Edit by edit: a minibinder against an Aneurinibacillus DUF3848 domain-containing protein

Target sequence: MNKEQIRGFLDKARHAIFLGEELKEGTKPKTQEEYLELYETRVERDPLRETALLKEAITPLLSLYKEKWRYDNRAAELMTGNSLPEPEDEEGWLLEVYDEIMNTDTEEEWEYFVARFTS

Starting binder sequence: GVLTELERFKLRIAKMFDRASREYEAAPGSPEVQRRYEYAQRQFERIFGPDADVDDALAELRRRA

Structure prediction before any mutation:
């Protein structure tokens, strides 16, 4: 899987989370700050559809995400003596991905997140 | 980035707990919100220690960024 494909999946995941829509050809918000602003003003929410869109977008990357998550967790354990329990199932992993994306505040943080997958 | 990989991991955990805390304050009667809050609290305490303050942790990590 190449860098352009990875970014494509991550862009779709971001769009699903913040706008609750499938990313299609054409216009998308340019920055994480724009996504957050649109999210804050969005009135209609459909959690089941948003979850389905997120799952569709991130499933191709889920194995890689788990690998990176586990690496971070081992590093934290080495430094602190403590580790986090792994999510027990797919819904737990989707919630973990959702939380990481939802807590991205800036385009710089978004680009760092993307770089974890592409480097 | 100016943060190390470990510091970025810690920042994610602190942000998760901070968000969960605010959601709990807004909807304390929601079982789902309470479960998320308790999960995020446990993760934060495991990584930062049981006496750590999330606002202080966020401020410190954001200063380094």
């Amino acid at each position: 899987m190449n860098k352009e494909q990875i970014r494509g999946f991550l862009d779709k995941a971001r769009h699903a989370i913040f706008l609750g829509e499938e990313l299609k050809e054409g216009t998308k918000p340019k920055t994480q700050e724009e996504y957050l602003e649109l999210y804050e003003t969005r009135v209609e929410r459909d959690p089941l559809r948003e979850t389905a869109l997120l799952k569709e977008a991130i499933t191709p990357l889920l194995s890689l995400y788990k690998e990176k998550w586990r690496y971070d967790n081992r590093a934290a354990e080495l430094m602190t003596g403590n580790s986090l329990p792994e999510p027990e199932d797919e819904e737990g992993w989707l919630l973990e991905v959702y939380d990481e994306i939802m807590n991205t505040d800036t385009e710089e943080e978004w680009e760092y997140f993307v770089a974890r997958f592409t480097s | 980035g100016v943060l190390t990989e470990l510091e970025r991991f810690k920042l994610r955990i602190a942000k998760m707990f901070d968000r969960a805390s605010r959601e709990y304050e807004a909807a304390p009667g929601s079982p789902e919100v309470q479960r998320r809050y308790e999960y995020a609290q446990r993760q934060f305490e495991r990584i930062f220690g049981p006496d750590a303050d999330v606002d202080d942790a966020l401020a410190e990590l954001r200063r380094r960024a």

The site on this DUF3848 protein is mostly helical. A76, M79 and the loop residues L84 and P85 form a nonpolar patch, while D72, E96, D99, E100, D105, E108 and E109 supply negative charge. The 65-residue binder meets the site mainly with its first two helices. Below, residues numbered up to 65 are the binder's, and all higher numbers are the target's. Every structure and outcome here is a computed prediction, with nothing measured experimentally.

Q: Step 1 makes the edit L6→F in helix 1. How does it compare with the start?

A: Predicted affinity is higher, and this design becomes the running best. Both side chains rest against the target's A76 and M79, but the larger ring may cover that nonpolar surface more fully. The gain comes even though I13 loses its contact with L84.

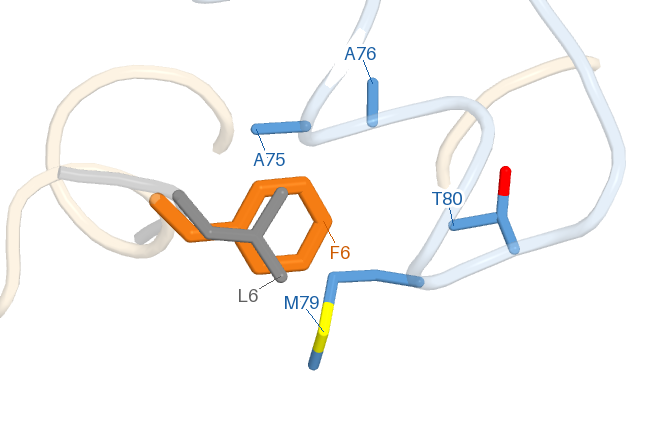
L6→F beside A76 and M79, with the old side chain gray, the new one orange and target residues blue. These views use one predicted model apiece and draw its polar contacts as dashes; the text follows the consensus of the predictions, so the two can differ.

Q: Step 2 tries K15→R in helix 1. What happens?

A: The variant is a far poorer predicted binder, so K15 stays. The lysine lies against N103, hydrogen-bonds to its backbone and forms salt bridges with D105 and E109. With arginine, the binder cannot be placed reliably. Since the charge is unchanged, the broader guanidinium tip probably fits this spot badly.

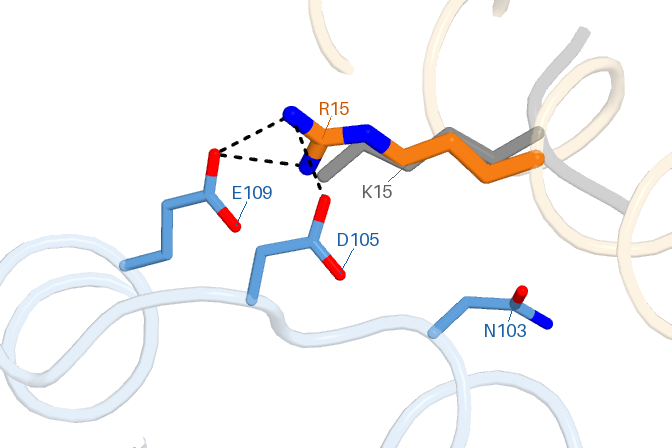
K15→R with the target's N103, D105 and E109.

Q: Step 3 combines F9→V, R12→K, K15→R and R19→P along helix 1. How does it fare?

A: Predicted affinity is much lower, and nothing is kept. Before, F9 touches D72, A76 and L84, R12 pairs with D72 and E100, and R19 hydrogen-bonds to M102 and N103. Afterwards no dependable complex emerges. K15→R could be enough to explain this, though proline may also disrupt the helix.

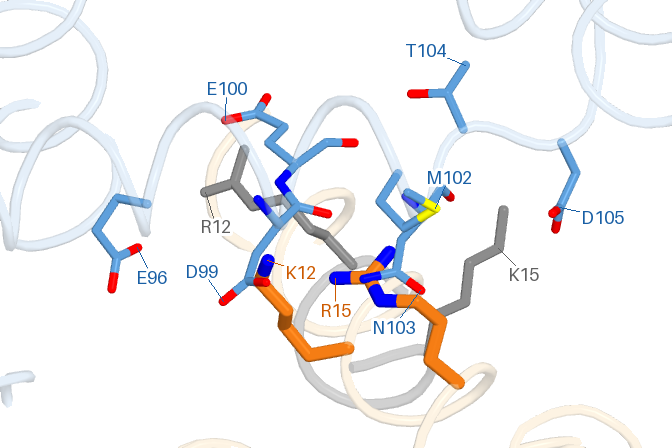
R12→K and K15→R, overlaid on the earlier pose near E100, N103 and D105.

Q: What does Y39→R in helix 2 do in step 4?

A: The design is predicted to bind far more tightly and becomes the running best. Tyrosine offers a hydrogen bond to E96, whereas arginine forms salt bridges with both E96 and D99. A positive charge seems well matched to these neighboring carboxylates.

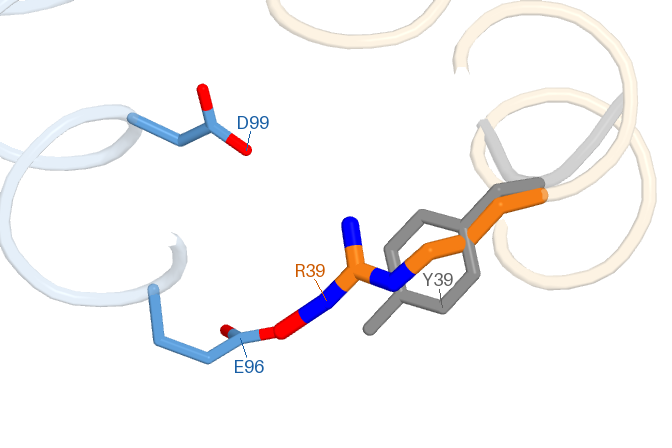
Y39→R with the target's E96 and D99.

Q: Step 5 brings together E5→P, F6→L, K15→E and R39→F. What follows?

A: The set is expected to hurt greatly and is dropped. The binding arrangement becomes uncertain. E5 only grazes Y71 and Y112, so it has little contact to lose, but the other edits undo step 1, put an acid where D105 and E109 meet a lysine, and remove the charge facing E96 and D99. Their shares of the loss cannot be separated.

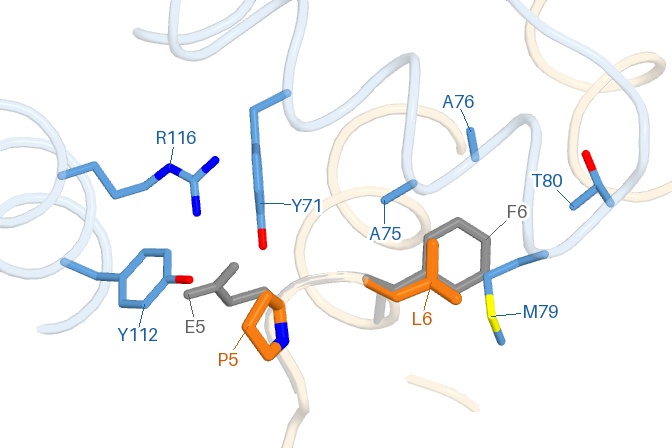
F6→L and E5→P, overlaid on the earlier pose near Y71, A76, M79 and Y112.

Q: Step 6 makes T4→Y in the loop before helix 1. What is the effect?

A: Predicted affinity is lower, so T4 remains. Threonine has no lasting target contact, while tyrosine reaches Y112. Elsewhere, E5 settles against Y71 and R39 against L95. These added contacts do not explain the decline.

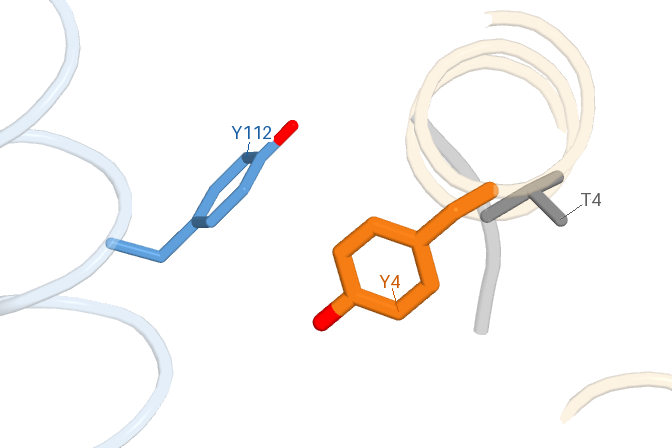
T4→Y with the target's Y112.

Q: Step 7 joins F6→V and F9→L in helix 1 with Q43→G and R46→K in helix 2. How does it compare?

A: It is predicted to bind much more weakly and is set aside. V6 still meets A76 and M79 and adds A75, but L9 keeps only D72. G43 scarcely reaches L84, and K46 holds N82 and P85 but lets go of L84. Although I13 regains L84, thinner packing around that target leucine is a plausible cause.

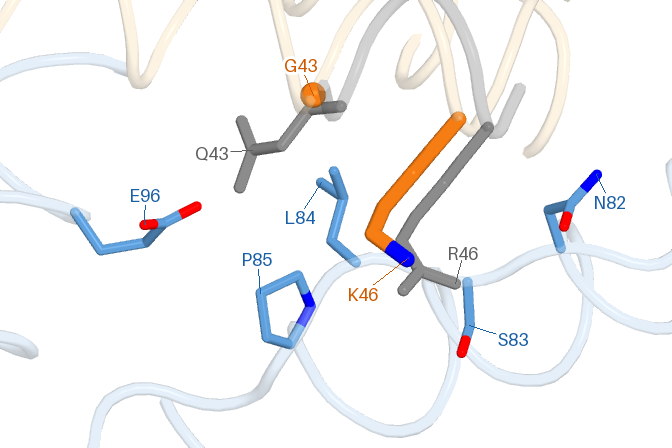
R46→K and Q43→G near N82, L84 and P85.

Q: What comes of Q43→I in helix 2, in step 8?

A: This is a poorer predicted binder, and Q43 is retained. Either residue touches L84, but with isoleucine, M16 loses D99 and R46 loses L84, while R62 gains a salt bridge to D105. The branched side chain may disturb how its neighbors sit.

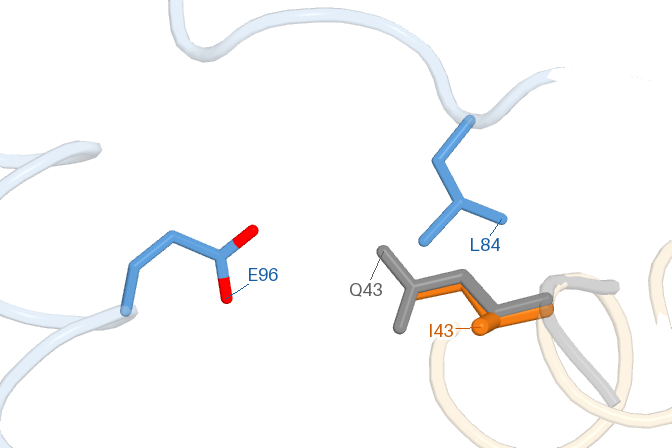
Q43→I with the target's L84 and E96.

Q: Step 9 tries I47→M in helix 2. What is the result?

A: Predicted affinity is far lower, and the running best stands. Isoleucine touches L84, while methionine also reaches A76, N82 and S83. I13 gains L84 and R62 pairs with D105, but E5 comes close to the similarly charged D72. That repulsion may contribute, though the contacts do not clearly account for so large a loss.

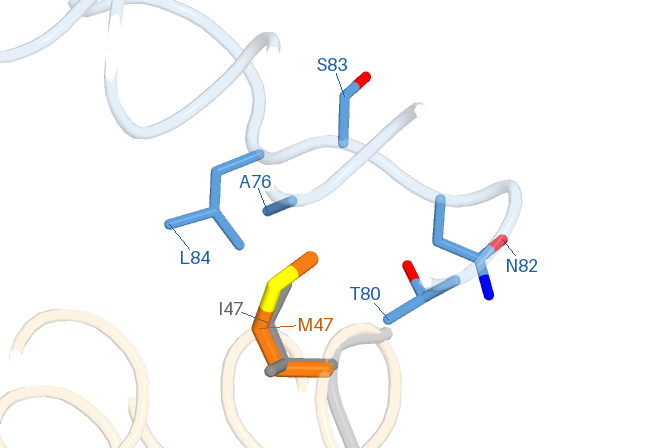
I47→M among A76, N82, S83 and L84.

Q: How does R39→M in helix 2 fare in step 10?

A: The edit is expected to hurt, so R39 stays. Methionine is long but neutral, and it gives up the salt bridges to E96 and D99 without finding another stable contact. This supports charge as the reason for the gain in step 4.

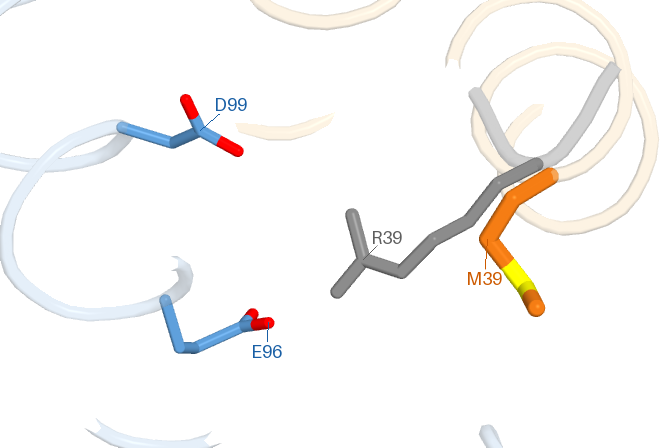
R39→M with the target's E96 and D99.

Q: Step 11 combines F9→I, L11→V, K15→R and R39→V. What happens?

A: The variant is a much poorer predicted binder and is discarded. It finds no convincing position on the target. L11 merely brushes E109 beforehand, so likelier causes are the repeated K15→R, the lost charge at 39 and the missing ring beside A76 and L84.

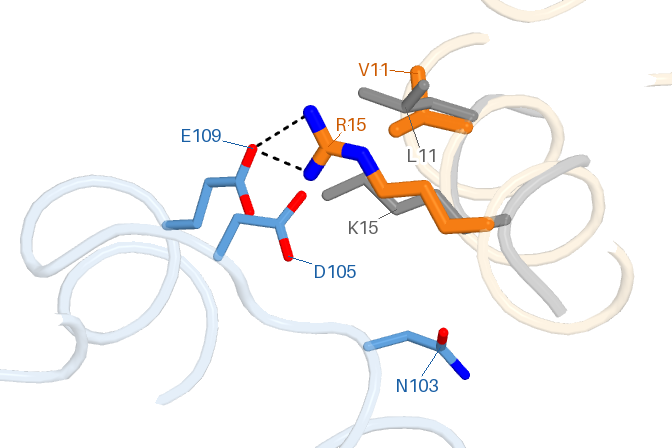
K15→R and L11→V near N103, D105 and E109.

Q: Step 12 makes F6→L, R8→K, R39→F and Q43→R. Where does that leave the design?

A: Predicted affinity is much lower, and none is carried forward. In the running best, R8 pairs with E108 and leans on Y112, and Q43 touches L84. The variant's placement is too uncertain to read new contacts. It gives up both earlier gains, F6 and R39, so the edits at 8 and 43 cannot be judged individually.

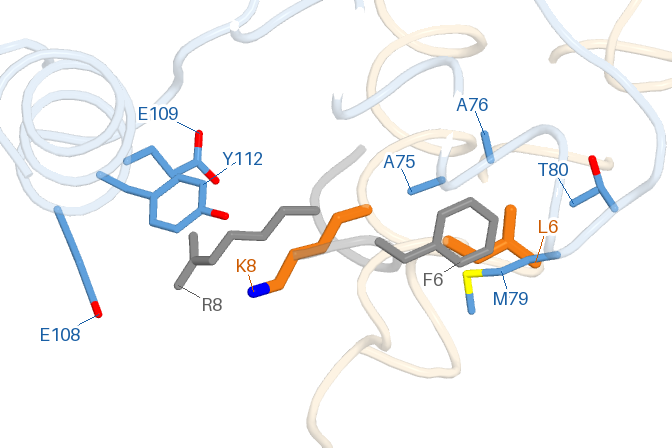
F6→L and R8→K near A76, M79, E108 and Y112.

Q: What do E5→L, F6→Y, F9→R and R19→L, all in helix 1, do in step 13?

A: Together they are expected to hurt badly, and the running best is unchanged. No trustworthy complex is modelled. The edits bring a hydroxyl and a charge toward the nonpolar A76, M79 and L84, and shorten the residue lying against M102. Any of these could contribute.

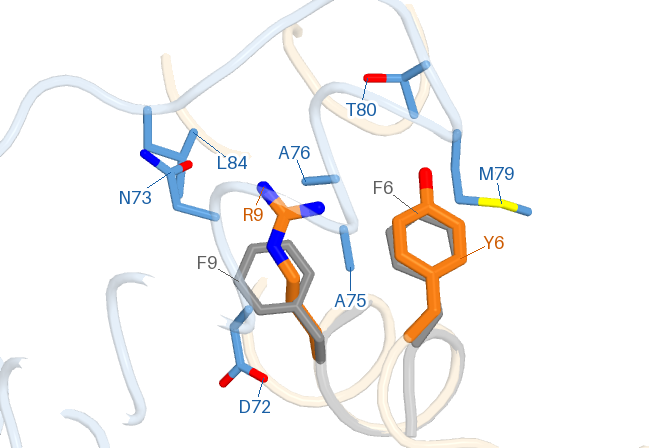
F9→R and F6→Y, overlaid on the earlier pose near D72, A76, M79 and L84.

Q: Step 14 tries I13→L in helix 1. What is the effect?

A: This is a better predicted binder and the new running best. Isoleucine only skims L84, whereas leucine sits against it, and R46 gains packing with N82. Moving the branch one carbon outward seems to put nonpolar bulk within reach of the target's loop.

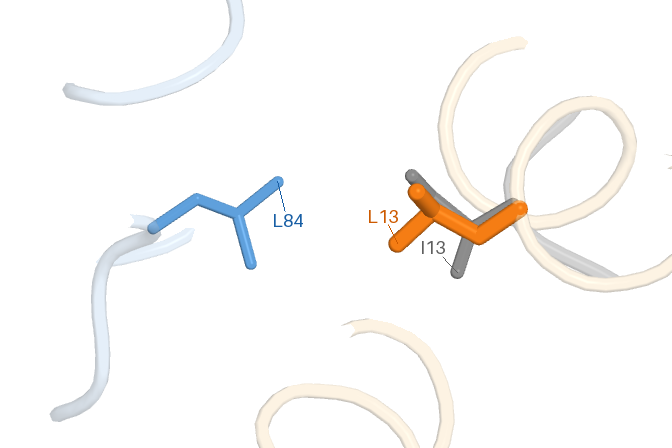
I13→L with the target's L84.

Q: What follows from F6→R in helix 1, in step 15?

A: The design is predicted to bind far more weakly, so F6 is kept. The ring now covers A76, M79 and T80, and with arginine there is no reliable docking. This largely nonpolar surface presumably offers little to a charged group.

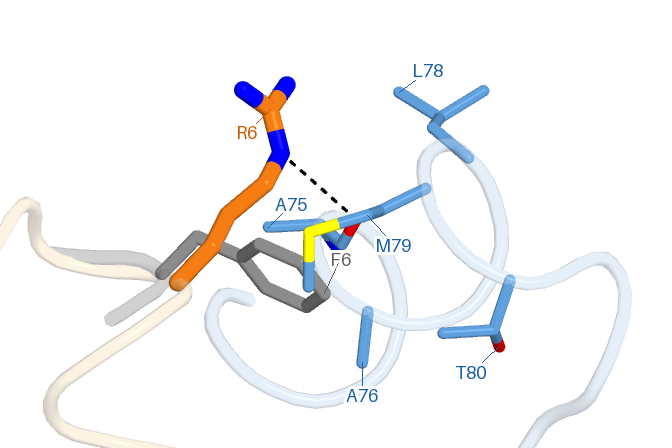
F6→R beside A76, M79 and T80.

Q: Step 16 makes F9→K in helix 1. How does it compare?

A: Predicted affinity is much lower, and the edit is not taken. Lysine still touches D72 and A76 but loses L84. E5 approaches the like-charged D72, R46 loses its packing with N82, and K15 gains contact with D105 but loses its hydrogen bond to N103. Removing the ring appears to unsettle the wider interface.

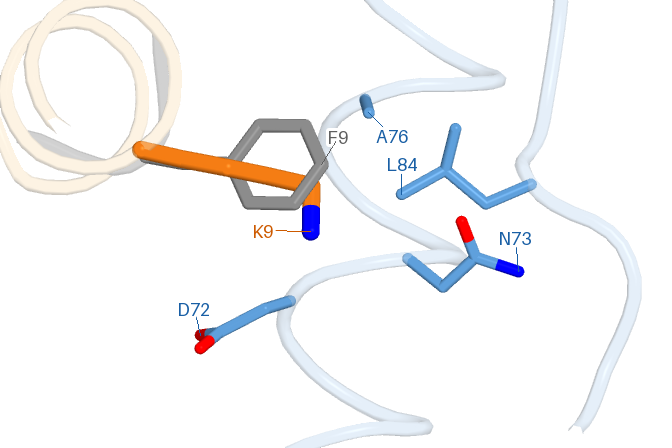
F9→K beside D72, A76 and L84.

Q: Step 17 tries F17→Y in helix 1. What happens?

A: Predicted affinity is essentially unchanged, and F17 stays. Neither ring makes a persistent contact with the target, which probably explains why the added hydroxyl matters so little.

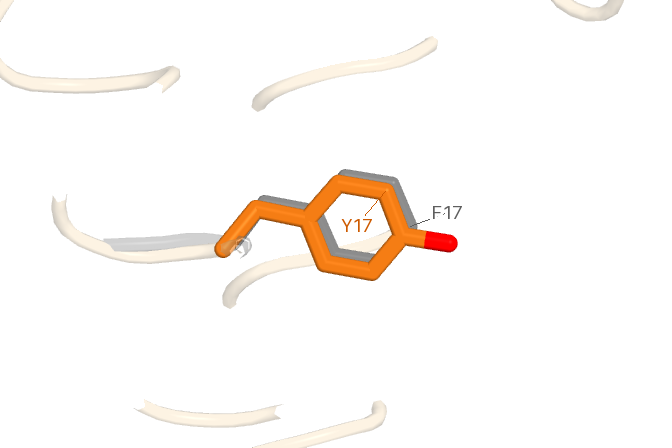
F17→Y, with no target residue near enough to draw.

Q: Step 18 joins F9→K and R12→L in helix 1 with R46→A and I47→M in helix 2. What is the result?

A: Predicted affinity is higher, and all four edits enter the running best. K9 touches only D72, while M47 meets both A76 and L84, which F9 covered before. L12 lies against E100 without arginine's salt bridges to D72 and E100. A46 keeps the backbone hydrogen bond to N82 but loses the packing there and the bond to S83, and Q43 shifts from L84 to P85.

F9→K and I47→M are each strongly unfavorable as single edits to earlier designs, so context matters. Methionine may fill space the ring vacates, and removing R12 may make a lysine near D72 more tolerable. This step alone credits no single edit.

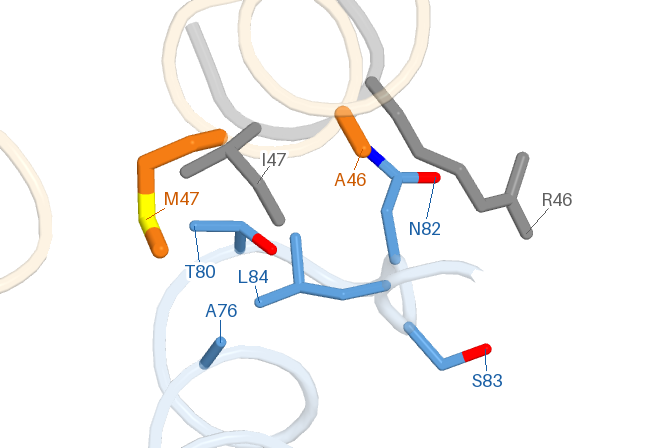
R46→A and I47→M near A76, N82, S83 and L84.

Q: What does L12→R in helix 1 do in step 19?

A: The variant is predicted to bind much more weakly, so L12 remains. Arginine touches E100, as leucine does, but does not recover its former salt bridges. K9 loses D72, R8 its salt bridge to E108 and K15 its hydrogen bond to N103, although Q43 gains contacts with L84 and E96. Leucine therefore matters in this background, perhaps because arginine crowds positive charge among R8, K9 and K15.

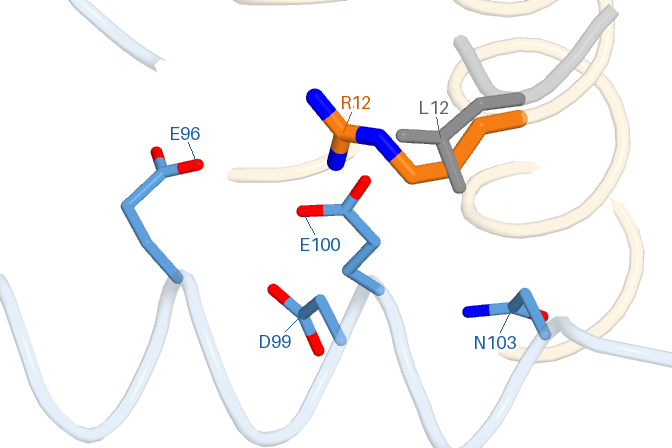
L12→R near E96, D99, E100 and N103.

The best design overall is that of step 18, carrying L6→F, F9→K, R12→L, I13→L, Y39→R, R46→A and I47→M. Its predicted affinity is far higher than the start's, and its interface is modelled with confidence.

Final sequence: GVLTEFERKKLLLAKMFDRASREYEAAPGSPEVQRRYERAQRQFEAMFGPDADVDDALAELRRRA

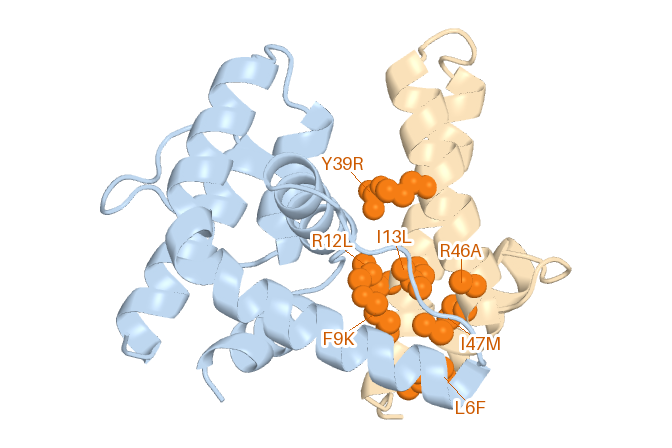
The final complex, with the target pale blue, the binder pale orange and side chains that differ from the start as orange spheres.

Against this target, the predictions favor well-placed positive charges facing the acids. The clearest cases are arginine at binder position 39, for E96 and D99, and lysine at 15, for N103, D105 and E109. R8 and R36 add salt bridges to E108 and D99, and M16 and R19 meet the stretch from D99 to N103, though none of these four is tested alone.

On the nonpolar patch, they favor phenylalanine at 6 over A76 and M79, and leucine at 13 against L84. The favored designs also span A76 and L84, either with F9 or with M47 in the company of K9, L12 and A46, a set best treated as a unit.

The predictions disfavor arginine at 6 or 15, a neutral residue at 39, tyrosine at 4, isoleucine at 43, K9 alongside R12, and M47 introduced alone. Neither a conserved charge nor an extra contact guarantees higher predicted affinity, since a side chain has to suit its binder neighbors as well as the target.